The binder covers a mostly helical patch on an ankyrin repeat domain-containing protein from Flavobacteriales, a surface where nonpolar and charged side chains lie close together. All structures and binding outcomes here are computed predictions, not measurements.

The target sequence is: MTQKGLNYDTKILVAWGESISGNKKITEWLMKNGYSELGLFHFALRNEARSRQWLLDNKASHLLALINGIEGNKDALKWLKDHQFELLFKMALVGDGHEDVYEDLNKTGFKLFAMLAKKMNQVKQEIEEQNNDIHRISRD

The starting design, a 65-residue minibinder, is: MLAALLDDDDDDDVAFEYAKLFIDEYFPGDFDGRRYLESYREQLGEEESRKAYRALARLYIDFEQ

Structure prediction before any mutation:
Amino acid sequence: MTQKGLNYDTKILVAWGESISGNKKITEWLMKNGYSELGLFHFALRNEARSRQWLLDNKASHLLALINGIEGNKDALKWLKDHQFELLFKMALVGDGHEDVYEDLNKTGFKLFAMLAKKMNQVKQEIEEQNNDIHRISRD
Amino acid sequence: MLAALLDDDDDDDVAFEYAKLFIDEYFPGDFDGRRYLESYREQLGEEESRKAYRALARLYIDFEQ
Repeated sequence: MTQKGLNYDTKILVAWGESISGNKKITEWLMKNGYSELGLFHFALRNEARSRQWLLDNKASHLLALINGIEGNKDALKWLKDHQFELLFKMALVGDGHEDVYEDLNKTGFKLFAMLAKKMNQVKQEIEEQNNDIHRISRD
Repeated sequence: MLAALLDDDDDDDVAFEYAKLFIDEYFPGDFDGRRYLESYREQLGEEESRKAYRALARLYIDFEQ
């Protein structure tokens, strides 16, 4: 399995993971140092429409497909598979809560990417919890 | 708190402590930097976590410059 679409140095991948988890200073650092697609991924994962459009318009459709796949979009998952983004396809499944795929990545030598996808799943869960609370009456 | 700059040697304790300084300084104040870095070890195993600690230590150096 190749790292197509994620061929970054370990420093950048670790920085991306911290940006995914919400670190604003690291997000800004990525934006300033030629990794705008990774810094904007932080916002796009959190439903920022302008950032999602930017990824589409700036040769980062594979990252947008990852986000849509995490959200359960079957067309995005098919797109990743059809375009040979196998690692991103598996990461989308982990981000959507598939624990068997998480364990597969760990066993096949992709531990860092398994961790990154798990962080994306945690962000998804936090957003879903916030949305559920916001729709309730203020007495909660 | 260690003030020494991280170099390229193989001292894993130095890398861990610089990574911890990075977490403690640039993450929210209720973050336990040591516990957070131990989660890297639990998820990645020893070899890959050592690489991640060095990556975080490098980020700290880059931020401080």

Each mutant is built from and compared with the best design so far, which I call the parent sequence. Its changes carry forward only if it improves on that parent.

Were the binder to take on phenylalanine 27 to methionine, leucine 44 to phenylalanine, alanine 55 to valine and leucine 59 to methionine, the predicted result would be weaker binding. Position 27 is in a loop, 44 in helix 3, and the other two in helix 4. All four stay nonpolar but change shape. Neither the starting design nor this mutant can be placed reliably on the target, so there are no contacts to explain the drop.

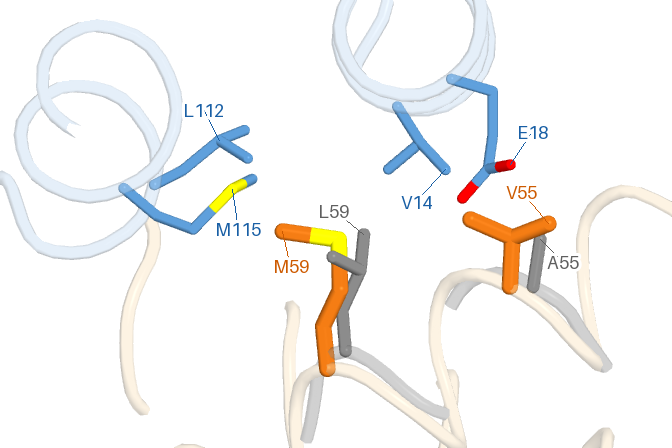
Leucine 59 to methionine and alanine 55 to valine, with the old binder laid onto the new pose: old side chains are gray, new ones orange, and target Val14, Glu18, Leu112 and Met115 blue. Here and below, any dashes link polar atoms that lie close in one sampled model; the text follows the consensus of the predictions, so the two can differ.

Think of phenylalanine 63 to tyrosine as a downgrade to predicted binding. The change adds a hydroxyl to an aromatic ring near the end of helix 4. Burying that group is costly unless it finds a hydrogen-bond partner, though with the docking uncertain I can't say whether that happens here.

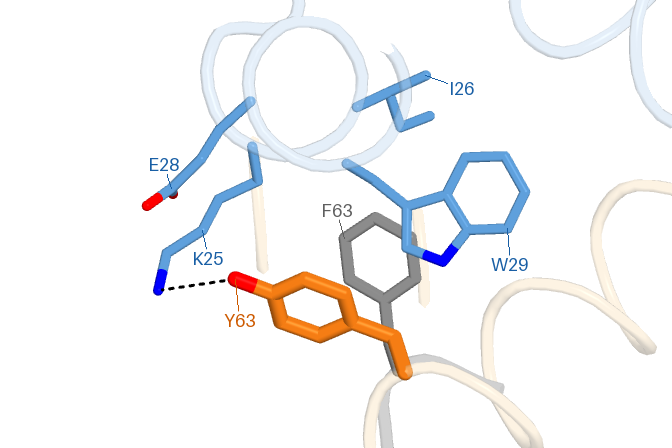
Phenylalanine 63 to tyrosine, with target Lys25, Ile26, Glu28 and Trp29.

The leucine 44 to valine substitution reduces modelled affinity for the target. Valine is shorter and branches next to the backbone, which suits a helix less well. Either difference could matter in helix 3, but there is no dependable complex in which to check.

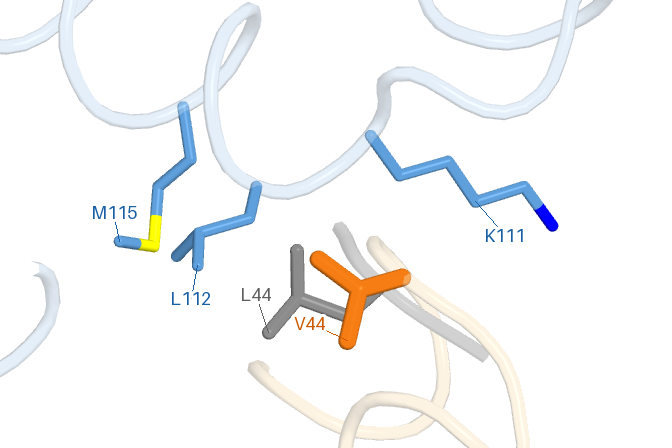
Leucine 44 to valine, beside target Lys111, Leu112 and Met115.

After leucine 59 to phenylalanine, the binder is predicted to hold the target more loosely than the parent sequence does. This helix 4 position stays hydrophobic while gaining a broad, rigid ring. The extra bulk evidently doesn't help, and the binding mode remains unresolved.

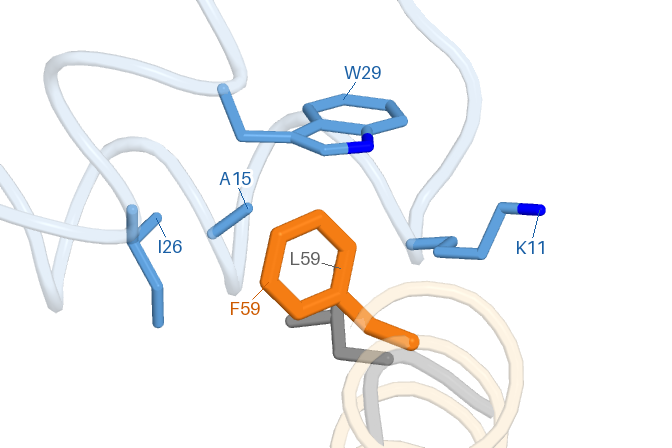
Leucine 59 to phenylalanine, with target Lys11, Ala15, Ile26 and Trp29.

With tyrosine 26 to glutamine, the binder is expected to bind about as tightly as before. An aromatic ring in helix 2 gives way to a flexible amide. A tie between two designs that lack a settled position says little about what this site prefers, and the tyrosine stays.

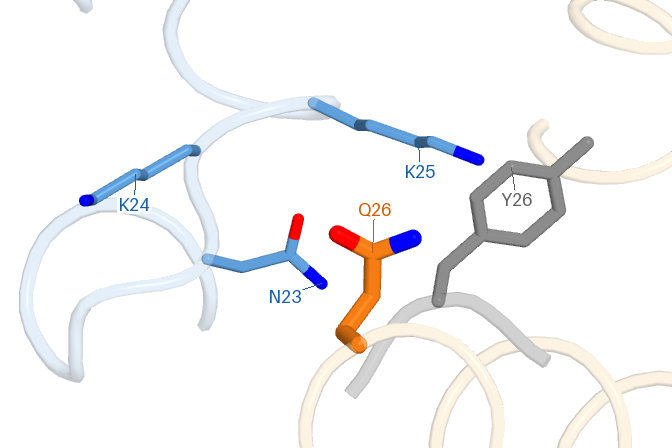
Tyrosine 26 to glutamine, near target Asn23, Lys24 and Lys25.

Were the binder to combine phenylalanine 27 to glutamine, leucine 59 to arginine, aspartate 62 to arginine and phenylalanine 63 to leucine, computed binding would decline. Together these remove nonpolar surface from the loop and helix 4 and make that helix more positive. No trustworthy contacts emerge, and no single change can be blamed.

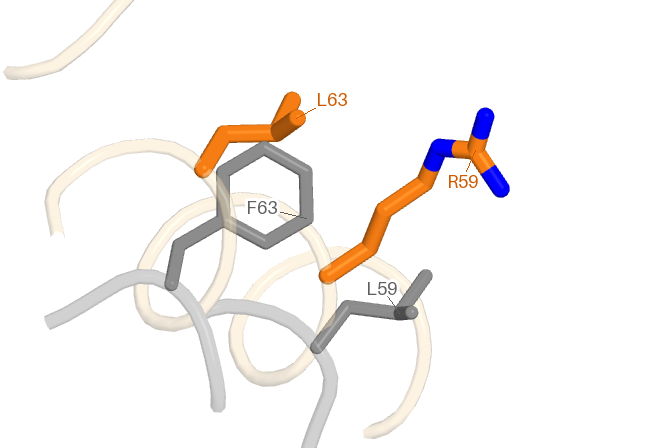
Leucine 59 to arginine and phenylalanine 63 to leucine, with the old binder laid onto the new pose and no target residue near enough to draw.

Think of tyrosine 26 to tryptophan, leucine 44 to isoleucine, lysine 51 to histidine and phenylalanine 63 to asparagine as a collective step down in predicted binding. Helix 2 gets a larger ring and helix 3 a differently branched side chain, while helix 4 loses a lysine and a hydrophobic ring. The placement is still too uncertain to suggest a cause.

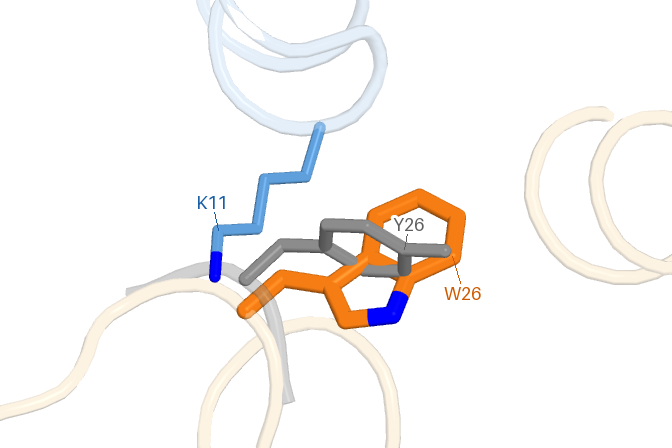
Tyrosine 26 to tryptophan and target Lys11, with the old binder superimposed on the new pose.

The leucine 44 to phenylalanine substitution, now made alone, lowers predicted affinity. Both a smaller and a larger hydrophobic residue have therefore fared worse than leucine. That hints at a preference for its particular shape, although no reliable interface backs up the inference.

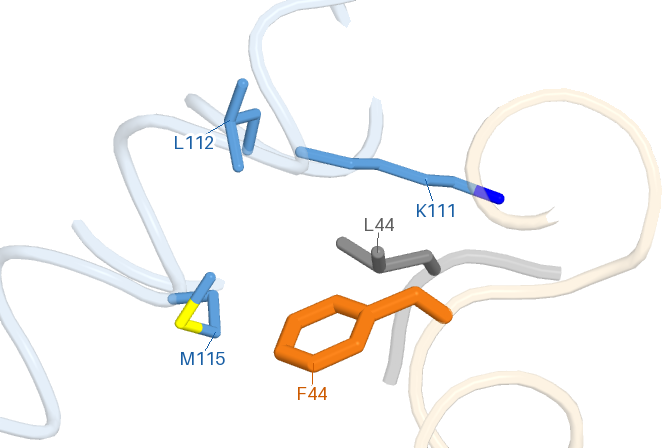
Leucine 44 to phenylalanine, beside target Lys111, Leu112 and Met115.

After tyrosine 40 to phenylalanine, the binder's modelled grip is looser than that of the parent sequence. This helix 3 change keeps the ring and removes only the hydroxyl. The hydroxyl may be doing something useful, but neither design docks clearly enough to identify a partner.

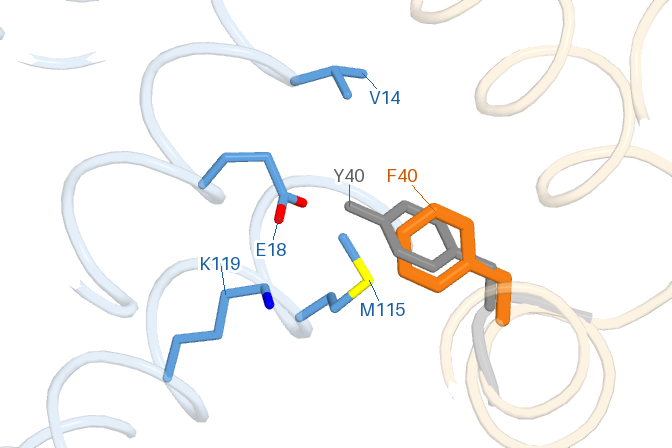
Tyrosine 40 to phenylalanine, with target Val14, Glu18, Met115 and Lys119.

With tyrosine 40 to isoleucine, the binder is expected to bind less tightly. Ring and hydroxyl are both gone, leaving a shorter, branched hydrocarbon. Contacts again offer no explanation, though both replacements so far remove the side chain's ability to hydrogen bond.

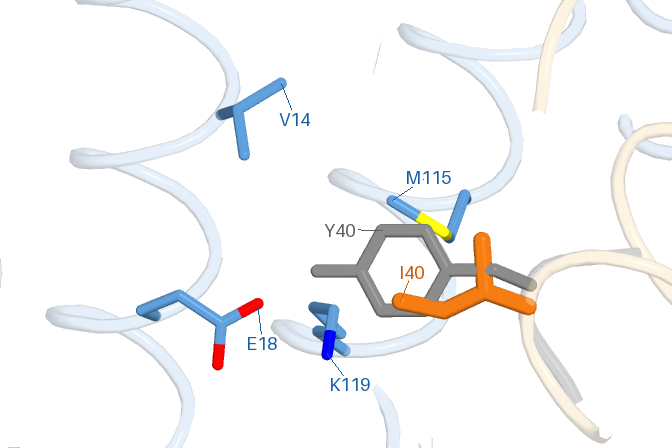
Tyrosine 40 to isoleucine, with target Val14, Glu18, Met115 and Lys119.

Were the binder to take on arginine 58 to serine, the result would be a large improvement in predicted binding. The binder now settles into a well-defined position, where Ser58 in helix 4 rests against target Lys11 and hydrogen bonds to it. A plausible reading is that the long, positive arginine crowds or repels that lysine, whereas a small, neutral serine lets the helix approach and offers it an oxygen. This mutant becomes the parent sequence.

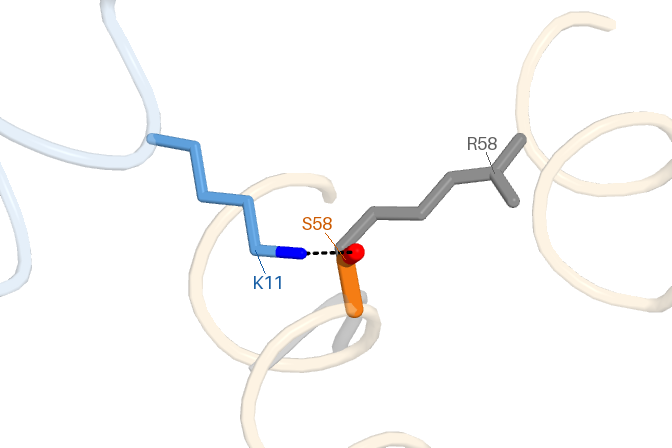
Arginine 58 to serine, next to target Lys11.

Think of isoleucine 23 to valine, tyrosine 40 to tryptophan, leucine 44 to proline and leucine 59 to tyrosine as a severe downgrade to computed binding. In the parent sequence, Ile23 in helix 2 only grazes target Glu18, while Tyr40 hydrogen bonds to that glutamate and leans on target Met115. Binder Leu44 lies against target Lys111, Leu112 and Met115, and binder Leu59 against target Lys11, Ala15 and Trp29. The mutant no longer docks convincingly. Proline could disrupt helix 3 and the larger rings could crowd the interface, but their effects can't be separated.

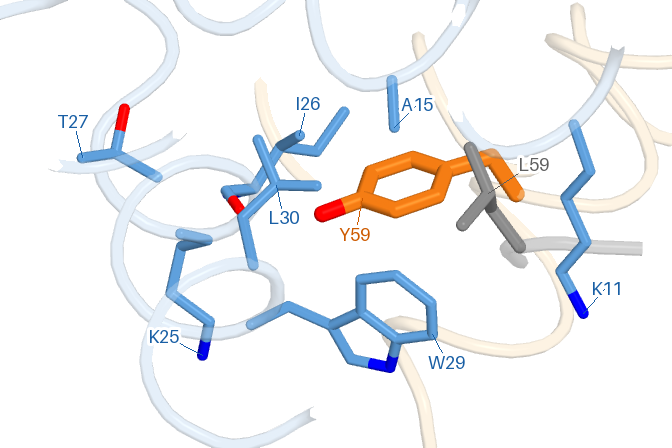
Leucine 59 to tyrosine, with the mutant laid onto the earlier pose among target residues including Lys11, Ala15, Ile26 and Trp29.

The lysine 51 to leucine substitution enhances predicted affinity for the target. Both side chains merely brush target Thr10, so the local contact doesn't explain the gain. Elsewhere, binder Phe27 picks up contact with target Glu18 and Ile26, and binder Glu48 with target Lys111, while binder Tyr36 loses a hydrogen bond to target Lys119. Perhaps shedding a positive charge on helix 4 lets the binder sit a little differently on this lysine-bearing surface. Leu51 joins Ser58 in the parent sequence.

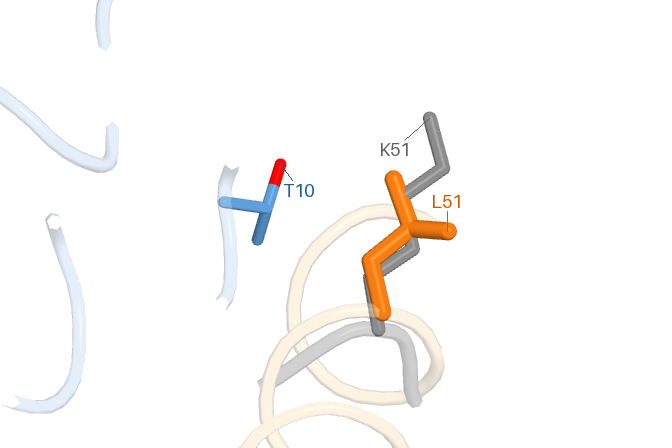
Lysine 51 to leucine, near target Thr10.

After tyrosine 40 to leucine, glutamine 43 to tyrosine, alanine 52 to serine and alanine 55 to phenylalanine, the binder is predicted to hold on far more loosely than the parent sequence does. Beforehand, Tyr40 contacts target Val14 and Met115 and hydrogen bonds to Glu18, and binder Gln43 also meets Met115. Binder Ala52 just reaches target Val14, while binder Ala55 nestles against target Thr10, Lys11 and Val14. Afterward no clear binding mode remains. I suspect both the lost hydrogen bond and a ring forced into a methyl group's space, but this mutant isolates neither.

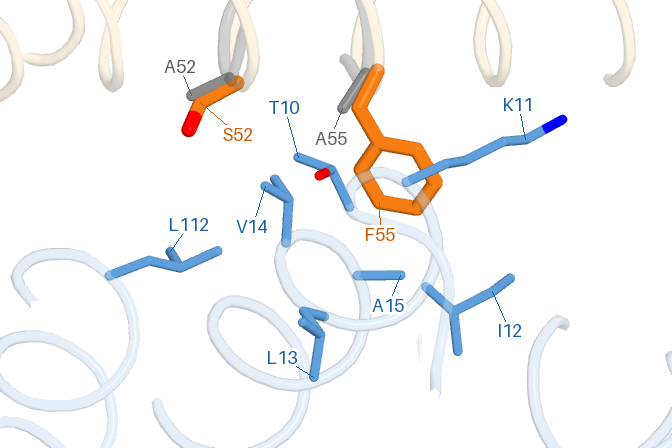
Alanine 55 to phenylalanine and alanine 52 to serine, with the mutant overlaid on the earlier pose near target residues including Thr10, Lys11 and Val14.

With tyrosine 40 to histidine, the binder is expected to bind much less tightly. This change alone is enough to unsettle the docking. Histidine is aromatic and can hydrogen bond, but it is shorter and more polar, so it probably can't reach target Glu18 while covering Val14 and Met115. A need to do both jobs would also fit the earlier phenylalanine and isoleucine results.

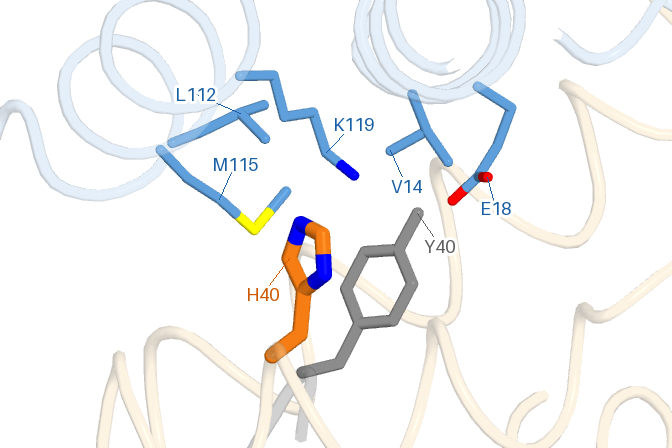
Tyrosine 40 to histidine, with the mutant laid onto the earlier pose beside target Val14, Glu18, Leu112, Met115 and Lys119.

Were the binder to adopt glutamate 48 to methionine, alanine 55 to leucine, leucine 56 to isoleucine and phenylalanine 63 to histidine, the result would be a heavy loss of modelled binding. All four positions line helix 4. In the parent sequence, Glu48 meets target Lys111, Ala55 and Leu56 share target Val14, and Phe63 sits against target Lys25, Ile26 and Trp29. The mutant has no reliable placement. Crowding at position 55 is again plausible, but so is disturbed packing anywhere along this face.

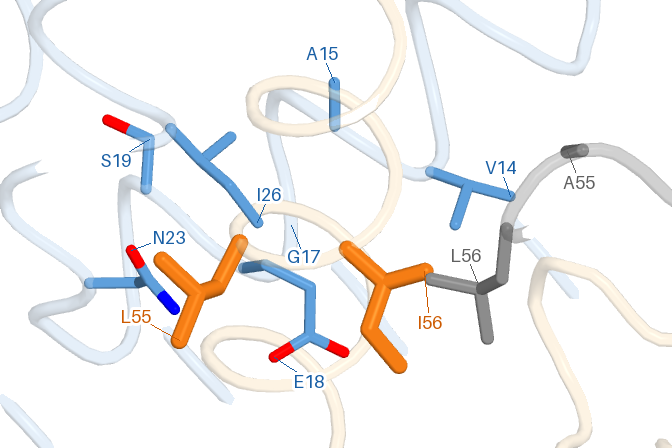
Alanine 55 to leucine and leucine 56 to isoleucine, with the mutant overlaid on the earlier pose near target residues including Val14, Ala15, Glu18 and Ile26.

Think of phenylalanine 22 to threonine, leucine 44 to isoleucine, glutamate 48 to phenylalanine and serine 58 to arginine as a major setback for predicted binding. The changes remove a helix 2 ring from target Ile26, reshape the contact with target Lys111, Leu112 and Met115, and take a negative charge away from Lys111. They also replace the serine that hydrogen bonds to target Lys11. The docking becomes uncertain again, as in every earlier design with Arg58, though the other three changes may contribute.

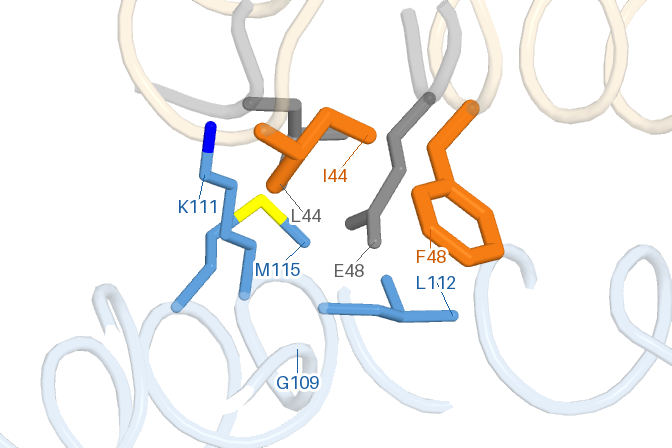
Leucine 44 to isoleucine and glutamate 48 to phenylalanine, with target Gly109, Lys111, Leu112 and Met115.

The phenylalanine 63 to tyrosine substitution, repeated on the current parent sequence, sharply reduces computed affinity. The ring still touches target Lys25 and Trp29 but loses Ile26, and binder Phe27 also comes away from target Glu18 and Ile26. The added hydroxyl seems to fit poorly in this largely nonpolar spot, perhaps shifting the ring enough to disturb the loop's packing too.

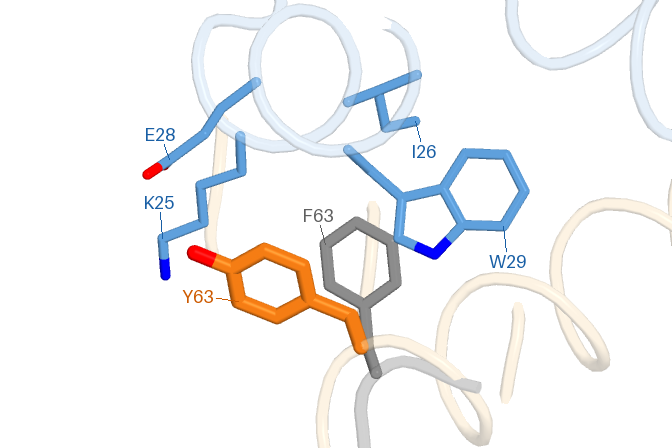
Phenylalanine 63 to tyrosine, shown with target Lys25, Ile26, Glu28 and Trp29.

After aspartate 10 to alanine, phenylalanine 16 to tyrosine, phenylalanine 31 to isoleucine and glutamine 43 to leucine, the binder is predicted to hold the target more tightly than the parent sequence does. Binder positions 10 and 16 in helix 2 and 31 in a loop make no lasting target contact before or after. Position 43 in helix 3 touches target Met115 either way, and leucine may be a better match for that nonpolar side chain. The others could help through the binder's own fold, so the credit belongs to the set, and all four are kept.

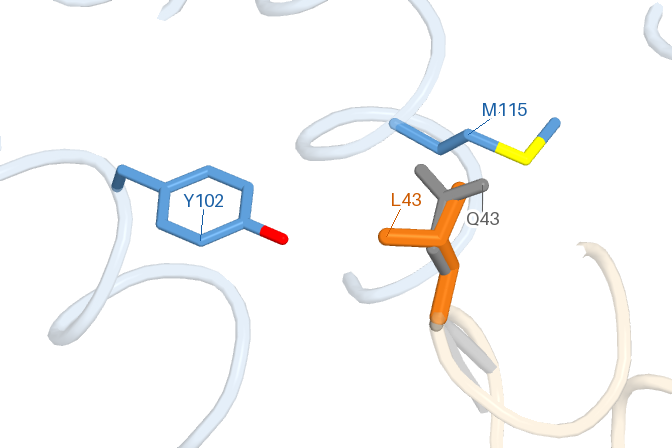
Glutamine 43 to leucine, with target Tyr102 and Met115.

That mutant is the best design overall, with a confidently modelled interface and far better predicted binding than the start. It carries Ala10, Tyr16, Ile31, Leu43, Leu51 and Ser58.

Its sequence is: MLAALLDDDADDDVAYEYAKLFIDEYFPGDIDGRRYLESYRELLGEEESRLAYRALASLYIDFEQ

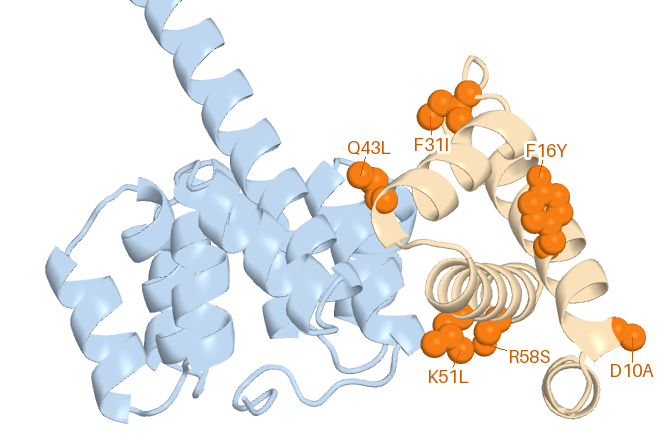
The whole final complex, with the target pale blue, the binder pale orange and side chains that differ from the start as orange spheres.

The predictions favor a binder that lays helix 4 closely against the target and accommodates target Lys11. That means a small, neutral hydrogen-bonding residue at binder position 58, where serine gives the largest gain, alongside Asp62, which forms a salt bridge to the same lysine. Binder Ala55, Leu56 and Leu59 cover the nonpolar stretch around target Val14, Ala15 and Trp29, although positions 55 and 56 are only ever changed in combination with others. Position 63 favors phenylalanine, which shares target Ile26 with binder Phe22 and Phe27, and position 51 favors leucine over lysine.

On helix 3, the predictions favor tyrosine at 40, with its ring against target Val14 and Met115 and a hydrogen bond to target Glu18, which binder Tyr36 also engages in the final design. Binder Leu43 and Leu44 supply hydrophobic cover for target Met115, and binder Glu48 meets target Lys111 nearby. The single changes argue against arginine at 58, tyrosine at 63, and histidine at 40, and less firmly against purely nonpolar residues at 40, resizing Leu44 or putting a ring at 59. Bulk at 55 and proline in helix 3 also look worth avoiding, on the weaker evidence of combined changes.